# Mutating an antibody Fv against a DUF3368 protein

The target was a DUF3368 domain-containing protein from a Thermoprotei archaeon: MQKLNASFDSTPLIYFAKARKIEILLNLFNPIIDREVYREAVERGISKGFRDALLIRDIVKSGNIRIIDVKIDVSKYLKIYRIGRGEISTIFLVKRGDADLAIIDDSYARNIAKKWG

The starting Fv, numbered sequentially along each chain, was: VH: EVKLEESGGGLVQPGGSMKLSCAASGFPLFGRYMDWVRQSPEKGLEWVAEILNLGKNIAIHYAESVKGRFTVSRDDSKSSVYLQMNSLRAEDTGIYYCSGRSYRYWGQGTLVTVSA VL: QVVLTQSPGIMSASPGEKVTITCSASSSVIVFYWFQQKPGTSPKLWIYSTSKLASGVPARFRGSGSGTSYSLTISRMEAEDAATYYCQQAMLQGATFGGGTKLEIK

Structure prediction before any mutation:
């Protein structure tokens, strides 16, 4: 069975890293993130000293999480949807067909971690 | 195996109401767009509505031709999507499909005929 | 609302001919799909993300375009390619289809 391509926002990605359950995420999905999500989860996290950010960075470097740059100006959608840049780009990867589903909410991520953890 | 099955179509008079159902089997609906698309000989394929469950938020959009008259909803525990159609017009006649996983899955469609 | 204009509406091609179907948008679009439909069947996803072939689509198909101008090309027409093709654009707030191109085999 082919794993689903899942577009992740920074919040659920960070949740799996902090919970030390990244292996469960990788067993369930082929994770995809936009550049904005990488900046938030990795670059900002490292600048703030968060150890989970180093783990995420290393997993991206290893090729187990793919970066697909959306390459659109999401600023006009911020006014319409009242959600962050990472969330918009995460949804857009699904809309474009690159990802099978969007995982934006940490409550879904927590349910997956409990069920399979 | 993934299947989408539409139901609830039929004959209805102008101004009437009808509710369509789309039952999904073989995959969870969470985090995915589910779409309603209709088809008529006059207009070909016409996108009707989309619904995306993001957990705490649900994103819903409608074609201009159906706004205010149609309501899409979903029940992820029943793996089902619904289309409530009110104030039906002759122009709403067509085959109604549900589609999922970024249009990779399609049902066989259910016919809606709006005629006096 | 973005209007998609497909051209031509109907065309015929002999086996082995190159086929090009175009789709013009009234304004720049973000997401672009192509669908194939044969009589009596549901539409099938054919091309997504402008140029990526859906599962099972023959390599003779190509999608291309950007901005307001998009095309579907068949390098060498086969009898099984006779079908109606629809383009679709999408934004985060919905989608629109083109009017369709009926492709027939000569």
């Amino acid at each position: 069975m082919q794993k689903l391509n899942a577009s992740f926002d920074s919040t659920p990605l960070i949740y799996f890293a902090k919970a030390r359950k990244i292996e469960i995420l990788l067993n369930l999905f082929n994770p995809i993130i936009d550049r904005e999500v990488y900046r938030e989860a990795v670059e900002r996290g490292i600048s703030k000293g968060f150890r989970d950010a180093l783990l995420i960075r290393d997993i991206v470097k290893s090729g187990n999480i793919r970066i697909i740059d959306v390459k659109i100006d999401v600023s006009k959608y911020l006014k319409i949807y009242r959600i962050g840049r990472g969330e918009i780009s995460t949804i857009f990867l699904v809309k474009r067909g690159d990802a099978d589903l969007a995982i934006i909410d940490d409550s879904y991520a927590r349910n997956i971690a409990k069920k399979w953890g | 195996e993934v299947k989408l099955e539409e139901s609830g179509g039929g004959l209805v008079q102008p101004g009437g109401s009808m509710k369509l159902s789309c039952a999904a089997s073989g995959f969870p609906l969470f985090g995915r767009y589910m779409d309603w698309v209709r088809q008529s000989p006059e207009k070909g394929l016409e996108w009707v509505a989309e619904i995306l469950n993001l957990g705490k938020n649900i994103a819903i959009h409608y074609a201009e031709s159906v706004k205010g008259r149609f309501t899409v909803s979903r029940d992820d525990s029943k793996s089902s999507v619904y289309l409530q159609m009110n104030s039906l017009r002759a122009e709403d006649t067509g085959i109604y499909y549900c589609s999922g996983r970024s249009y990779r899955y399609w049902g066989q469609g259910t016919l809606v005929t709006v005629s006096a | 609302q973005v209007v998609l204009t497909q051209s031509p509406g109907i065309m015929s091609a002999s086996p082995g001919e190159k086929v090009t179907i175009t789709c013009s948008a009234s304004s720049s679009v973000i997401v672009f799909y192509w669908f194939q439909q044969k009589p009596g069947t549901s539409p099938k996803l054919w091309i997504y993300s402008t140029s990526k072939l859906a599962s099972g689509v023959p390599a003779r198909f190509r999608g291309s375009g950007s901005g307001t101008s998009y095309s579907l090309t068949i390098s060498r027409m086969e009898a099984e390619d006779a079908a109606t093709y629809y383009c679709q654009q999408a934004m985060l707030q919905g989608a629109t289809f083109g009017g369709g191109t009926k492709l027939e085999i000569k």

Every structure and effect on binding described here was computed, not measured.

## Heavy-chain Glu50 to Gln, light-chain Ile30 to Arg and Ser49 to Thr

Glu50 formed a salt bridge with target Lys95, Ile30 lay against target Ile72 and Phe92, and Ser49 grazed target Arg96 and Asp98. The design scored far below the start. No reliable pose emerged; removing Lys95's charged partner was one plausible cause.

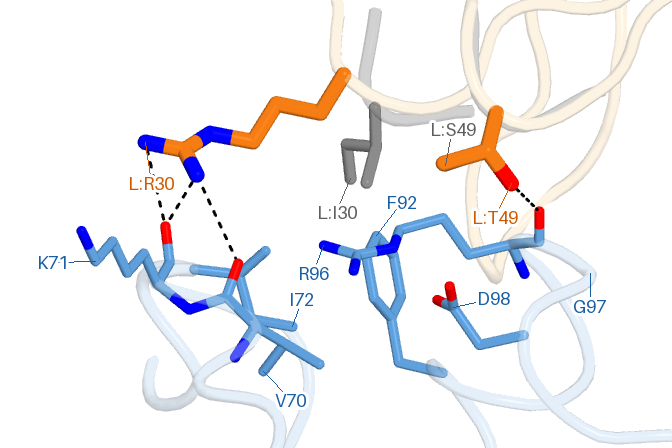
Light-chain Ile30 to Arg and Ser49 to Thr (old side chains gray, new orange) near target Ile72, Phe92, Arg96 and Asp98 (blue). These views use one predicted model apiece and draw its polar contacts as dashes; the text counts only contacts that most of the models share.

## Heavy-chain Phe30 to Leu

Phe30, in CDR-H1, rested on target Tyr108. With Leu, the design scored level with the start. Leu kept that contact, so an aromatic ring seemed unnecessary.

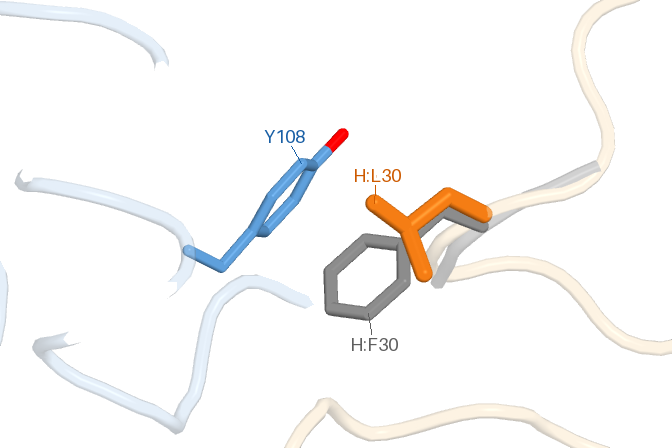
Heavy-chain Phe30 to Leu beside target Tyr108.

## Heavy-chain Phe30 to Glu, light-chain Leu92 to Pro

Phe30 met target Tyr108, while Leu92 in CDR-L3 touched target Tyr77, Tyr81 and Phe92 and hydrogen-bonded to Tyr81 through its backbone. The score hardly moved. Both replacements preserved these contacts, suggesting tolerant positions, although two heavy-chain hydrogen bonds disappeared elsewhere.

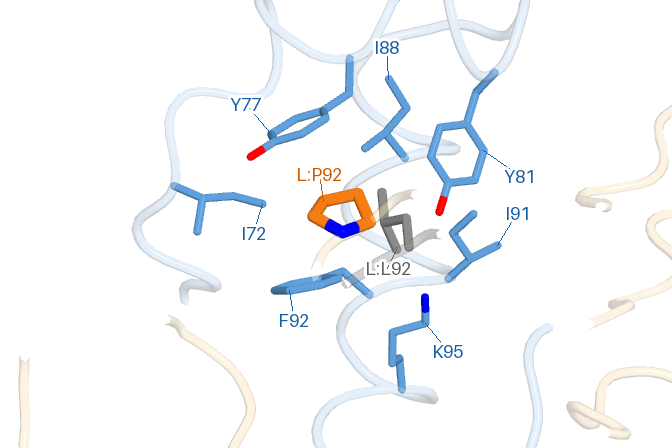
Light-chain Leu92 to Pro near target Tyr77, Tyr81 and Phe92.

## Heavy-chain Phe30 to Trp, light-chain Leu92 to Phe

Larger rings replaced the same two residues, which faced target Tyr108 and the target's aromatic cluster, respectively. Again the design scored about even with the start. Trp additionally reached target Ile112, and Phe reached target Ile83 and Ile91, but the extra contact brought no predicted gain.

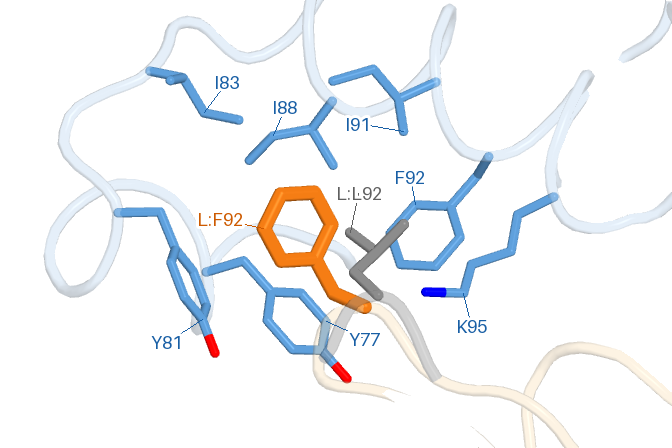
Light-chain Leu92 to Phe among target Tyr77, Tyr81, Ile83, Ile91 and Phe92.

## Heavy-chain Phe30 to Tyr and Glu50 to Arg

Phe30 contacted target Tyr108, and Glu50 paired with target Lys95. This combination scored far below the start and had no dependable pose. Given the tolerance of position 30, the likelier cause was a positive Arg facing the positive lysine.

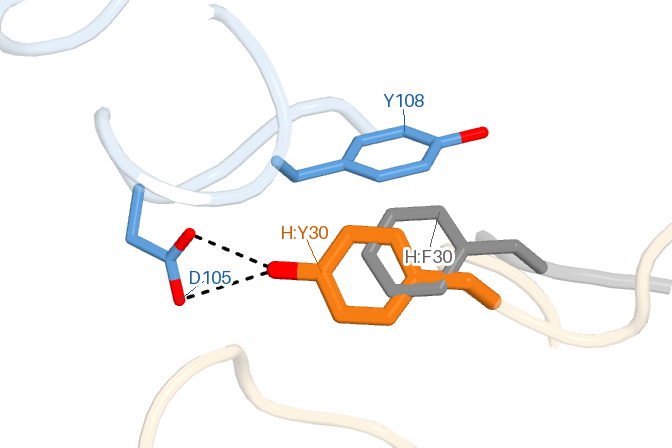
Heavy-chain Phe30 to Tyr near target Asp105 and Tyr108.

## Heavy-chain Phe30 to Ile, light-chain Tyr33 to Phe and Gly94 to Arg

Phe30 lay on target Tyr108, Tyr33 hydrogen-bonded to the backbone of target Lys95, and Gly94 brushed that lysine. The result scored below the start. Ile touched target Tyr108 and Ile112, and Arg found no stable partner. Phe33 leaned on target Arg96 but lacked the hydrogen-bonding hydroxyl, a possible source of the drop.

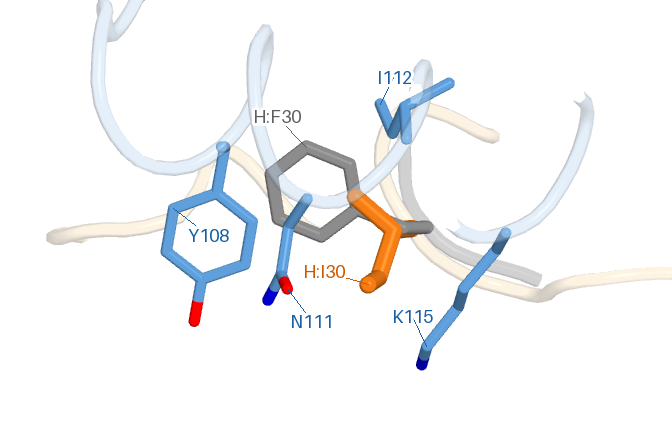
Heavy-chain Phe30 to Ile near target Tyr108 and Ile112.

## Heavy-chain Phe30 to Leu, Tyr33 to Phe and Asn57 to Arg

Phe30 touched target Tyr108, Tyr33 covered target Ile91, Val94 and Lys95, and Asn57 had no consistent contact. The design scored above the start and became the current lead, carrying all three mutations forward.

Phe33 retained only Val94, and neither Leu30 nor Arg57 held a steady contact. Heavy-chain Leu52 and the light-chain Leu92 backbone newly engaged Lys95. A better fit around that lysine may have helped, but no single mutation could be credited.

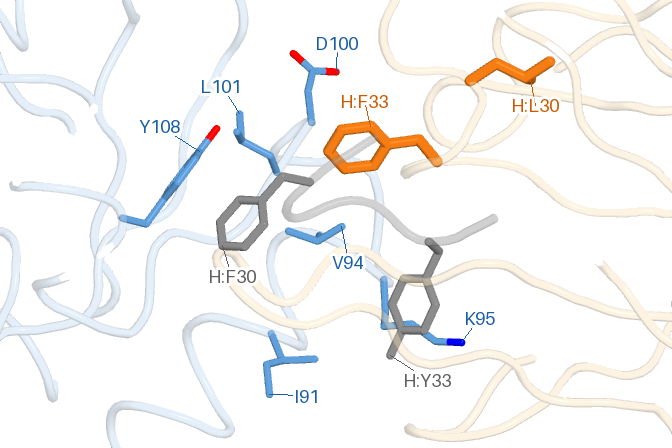
Heavy-chain Tyr33 to Phe and Phe30 to Leu near target Ile91, Val94, Lys95 and Tyr108.

## Heavy-chain Leu54 to Asn

Leu54, in CDR-H2, only skimmed target Ile91 and Ile104. This single mutation scored far below the current lead. Asn sat against Ile104, while heavy-chain Leu52 lost target Lys95. Placing a polar amide beside hydrophobic side chains was probably costly, though the slight original contacts did not explain so large a fall.

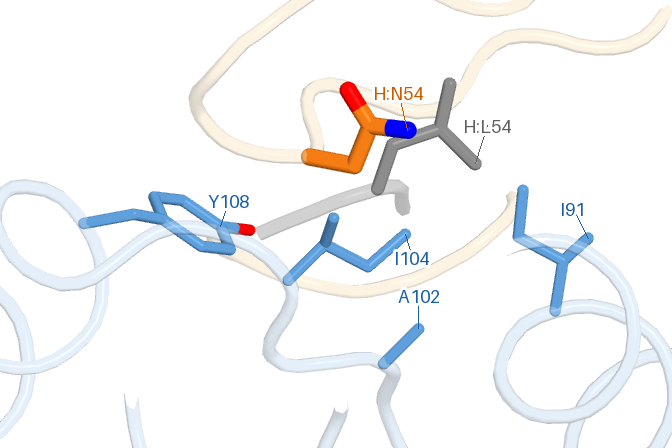
Heavy-chain Leu54 to Asn near target Ile91 and Ile104.

## Heavy-chain Leu29 to Ile and Ser102 to Ala, light-chain Tyr48 to Ile

Leu29 had no regular partner, Ser102 hydrogen-bonded to the backbone of target Val94, and framework Tyr48 rested on target Gly97. Together, the mutations scored below the current lead. The pose shifted, Ile29 stayed unengaged, and Ala102 and Ile48 made only glancing contacts. Looser packing along the target's Gly97 loop may have contributed.

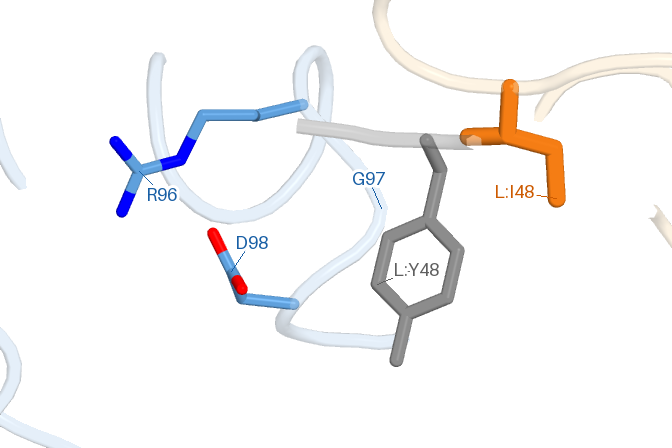
Light-chain Tyr48 to Ile near target Arg96, Gly97 and Asp98.

## Heavy-chain Phe33 to Leu and Gly55 to Pro, light-chain Tyr33 to Phe

Phe33 touched target Val94, and Gly55 had no lasting contact. Tyr33 lay against target Arg96 and hydrogen-bonded to the backbone of target Lys95 and Gly97. The score fell below the current lead's. Leu33 met Lys95 and Pro55 met target Tyr108, but light-chain Phe33 kept only the Arg96 contact, again implicating the missing hydroxyl.

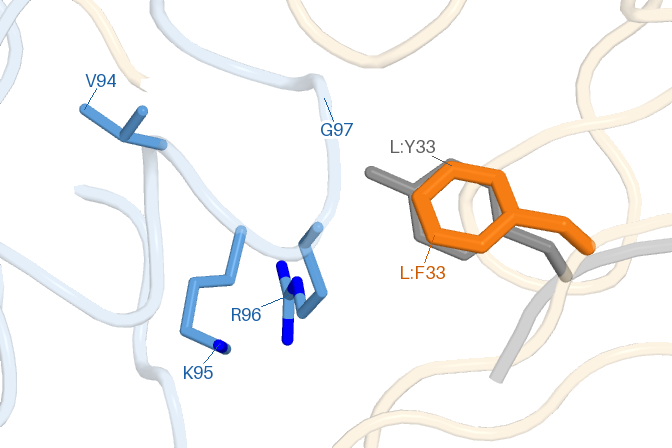
Light-chain Tyr33 to Phe beside target Lys95, Arg96 and Gly97.

## Light-chain Ile30 to Glu and Ala90 to Val

Ile30 in CDR-L1 contacted target Ile72, and Ala90 in CDR-L3 just reached target Lys95. The pair scored above the current lead and replaced it. Glu kept the Ile72 contact and added a salt bridge to target Lys76, while the larger Val pressed against Lys95. Charge pairing, closer packing or both could have accounted for the gain.

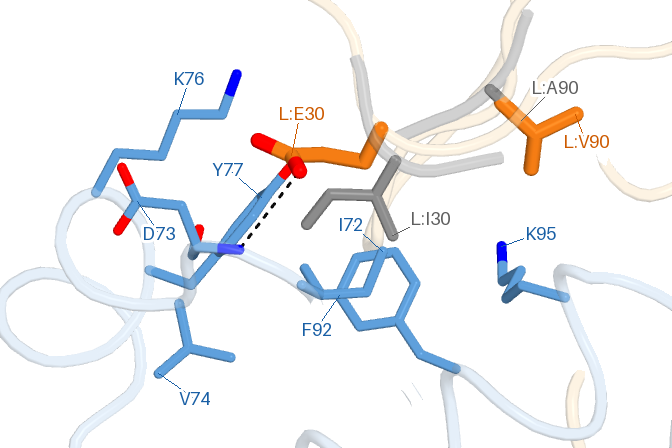
Light-chain Ile30 to Glu and Ala90 to Val near target Ile72, Lys76 and Lys95.

## Heavy-chain Arg32 to Gln and Leu52 to Gln, light-chain Ser49 to Arg

Arg32 brushed target Tyr108, Leu52 lay against target Lys95, and Ser49 grazed target Arg96. The design scored on a par with the current lead, which was retained. Both glutamines made only light contacts. Arg49 formed a salt bridge with target Asp98 but also approached Arg96, so attraction and repulsion may have cancelled.

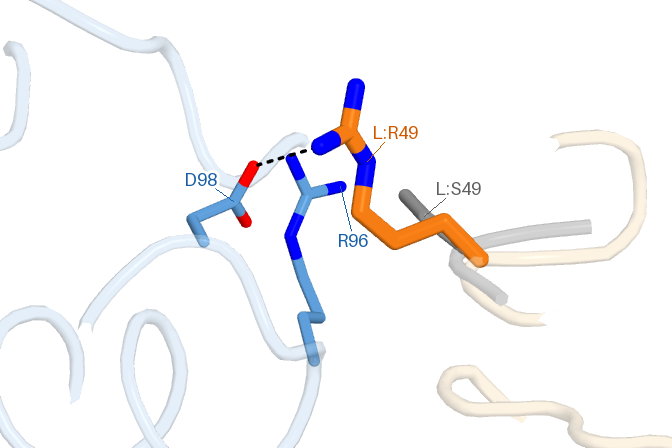
Light-chain Ser49 to Arg near target Arg96 and Asp98.

## Heavy-chain Arg57 to Tyr, light-chain Tyr33 to Arg

In the current lead, Arg57 paired with target Glu87, and Tyr33 hydrogen-bonded to the backbone of target Lys95, Arg96 and Gly97. This design scored below it. Tyr57 traded the salt bridge for contact with target Ile83, and Arg33 kept only the bond to Lys95. Either loss could have mattered.

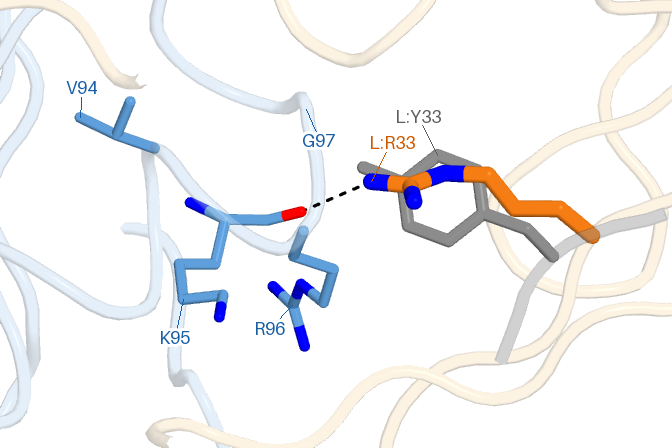
Light-chain Tyr33 to Arg beside target Lys95, Arg96 and Gly97.

## Heavy-chain Glu50 to Arg, light-chain Tyr48 to Ala

Glu50 balanced the charge of target Lys95, and Tyr48 covered target Gly97. The score landed far below the current lead's. The Fv shifted, and neither replacement held a contact. Charge reversal again seemed a likely cause, perhaps compounded by losing the tyrosine ring.

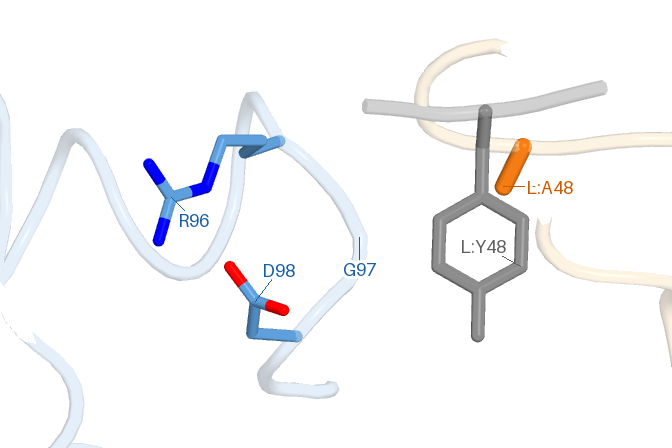
Light-chain Tyr48 to Ala near target Arg96, Gly97 and Asp98.

## Heavy-chain Glu50 to Pro and Leu52 to Asp, light-chain Leu92 to His

All three original residues engaged target Lys95, and Leu92 also touched target Tyr77, Tyr81, Ile91 and Phe92. The design scored far below the current lead. In an altered pose, Pro50 and Asp52 had no stable partners, and His92 merely skimmed target Lys76 and Tyr77. The site enclosing Lys95 had apparently come apart.

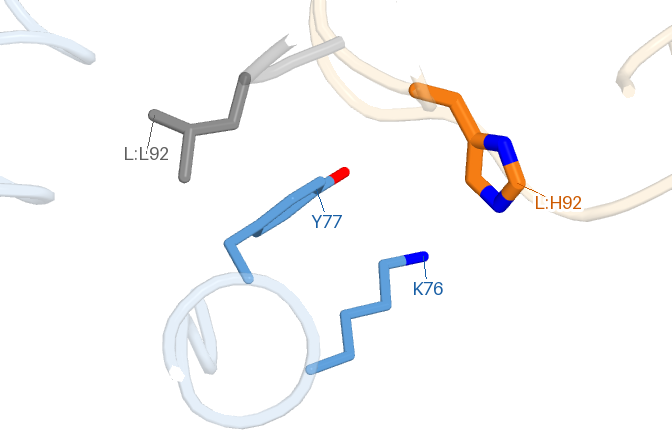
Light-chain Leu92 to His near target Lys76 and Tyr77, with the old binder laid onto the new pose.

## Heavy-chain Leu52 to Asp and Ser102 to Gly, light-chain Glu30 to Leu

Leu52 flanked target Lys95, Ser102 bonded to the backbone of target Val94, and Glu30 touched target Ile72 and paired with target Lys76. These mutations scored far below the current lead. Asp52 and Gly102 were left without steady contacts, and Leu30 exchanged its salt bridge for packing on target Tyr77 and Phe92. Since Gln had been tolerated at position 52, a negative charge near heavy-chain Glu50 was one suspect.

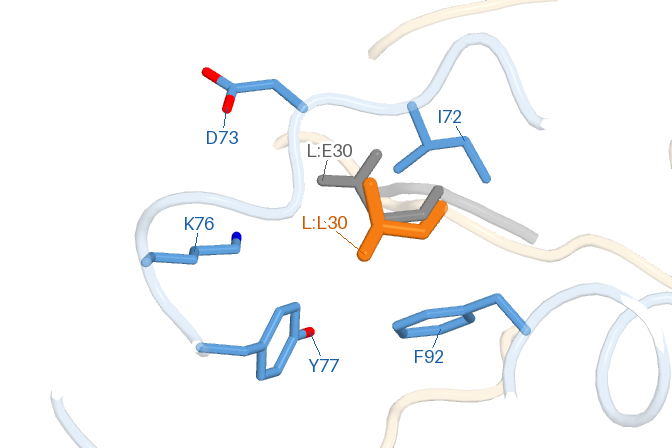
Light-chain Glu30 to Leu near target Ile72, Lys76, Tyr77 and Phe92.

## Heavy-chain Ser102 to Pro

Ser102, in CDR-H3, donated a hydrogen bond to the backbone of target Val94. Pro scored above the current lead and took its place. The ring settled against target Gly97 and Asp100, and the design gained despite losing both that bond and heavy-chain Arg101's salt bridge to Asp100. Pro probably supplied packing and loop rigidity that Ala and Gly had not.

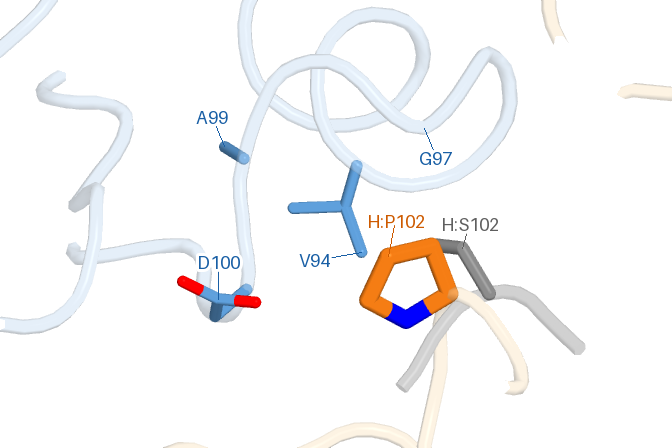
Heavy-chain Ser102 to Pro near target Val94, Gly97 and Asp100.

## Light-chain Glu30 to Gly and Gly94 to Asp

Glu30 now touched target Ile72, paired with target Lys76 and hydrogen-bonded to target Tyr77, while Gly94 brushed target Lys95. The design scored below the current lead. Neither replacement made a steady contact. Losing Glu30's interactions was a plausible cause, though Asp94 may have shared responsibility.

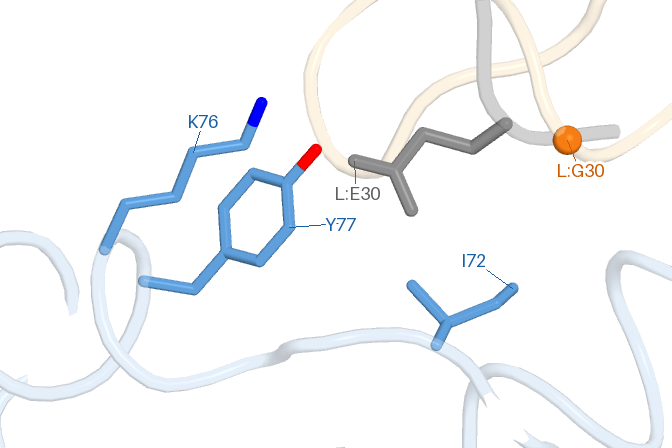
Light-chain Glu30 to Gly near target Ile72, Lys76 and Tyr77.

## The final design and the target's preferences

The best design carried heavy-chain Leu30, Phe33, Arg57 and Pro102 with light-chain Glu30 and Val90. It scored far above the start, with a confidently predicted interface.

Its sequence was: VH: EVKLEESGGGLVQPGGSMKLSCAASGFPLLGRFMDWVRQSPEKGLEWVAEILNLGKRIAIHYAESVKGRFTVSRDDSKSSVYLQMNSLRAEDTGIYYCSGRPYRYWGQGTLVTVSA VL: QVVLTQSPGIMSASPGEKVTITCSASSSVEVFYWFQQKPGTSPKLWIYSTSKLASGVPARFRGSGSGTSYSLTISRMEAEDAATYYCQQVMLQGATFGGGTKLEIK

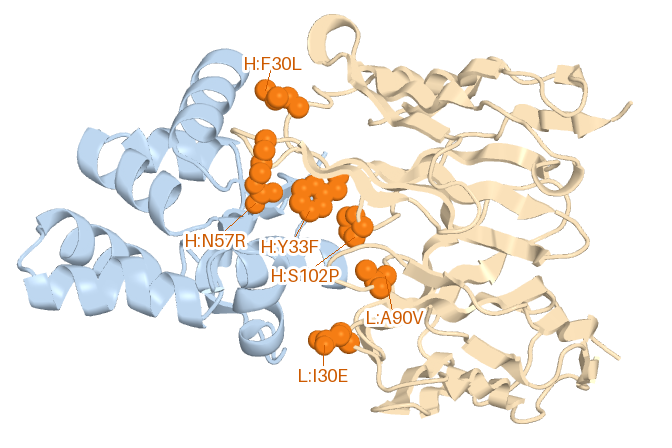
The final complex, with the target pale blue, the binder pale orange and mutated side chains as orange spheres.

The predictions favored enclosing target Lys95, with heavy-chain Glu50 supplying the opposite charge, heavy-chain Leu52 and light-chain Val90 packing alongside, and light-chain Tyr33 bonding to its backbone. They also favored hydrophobic heavy-chain Phe33 and Leu54 near target Ile91, and heavy-chain Pro102 and light-chain Tyr48 against target Gly97. Light-chain Glu30 and heavy-chain Arg57 complemented target Lys76 and Glu87, respectively. Heavy-chain position 30 accepted varied side chains, and light-chain position 92 accepted Leu, Pro or Phe against the aromatic cluster.

The predictions disfavored Asn at heavy-chain position 54 even on its own. Replacing heavy-chain Glu50 or light-chain Tyr33, Tyr48 or Gly94, or putting Asp at heavy-chain position 52, also looked best avoided, although those mutations were only tested in combinations.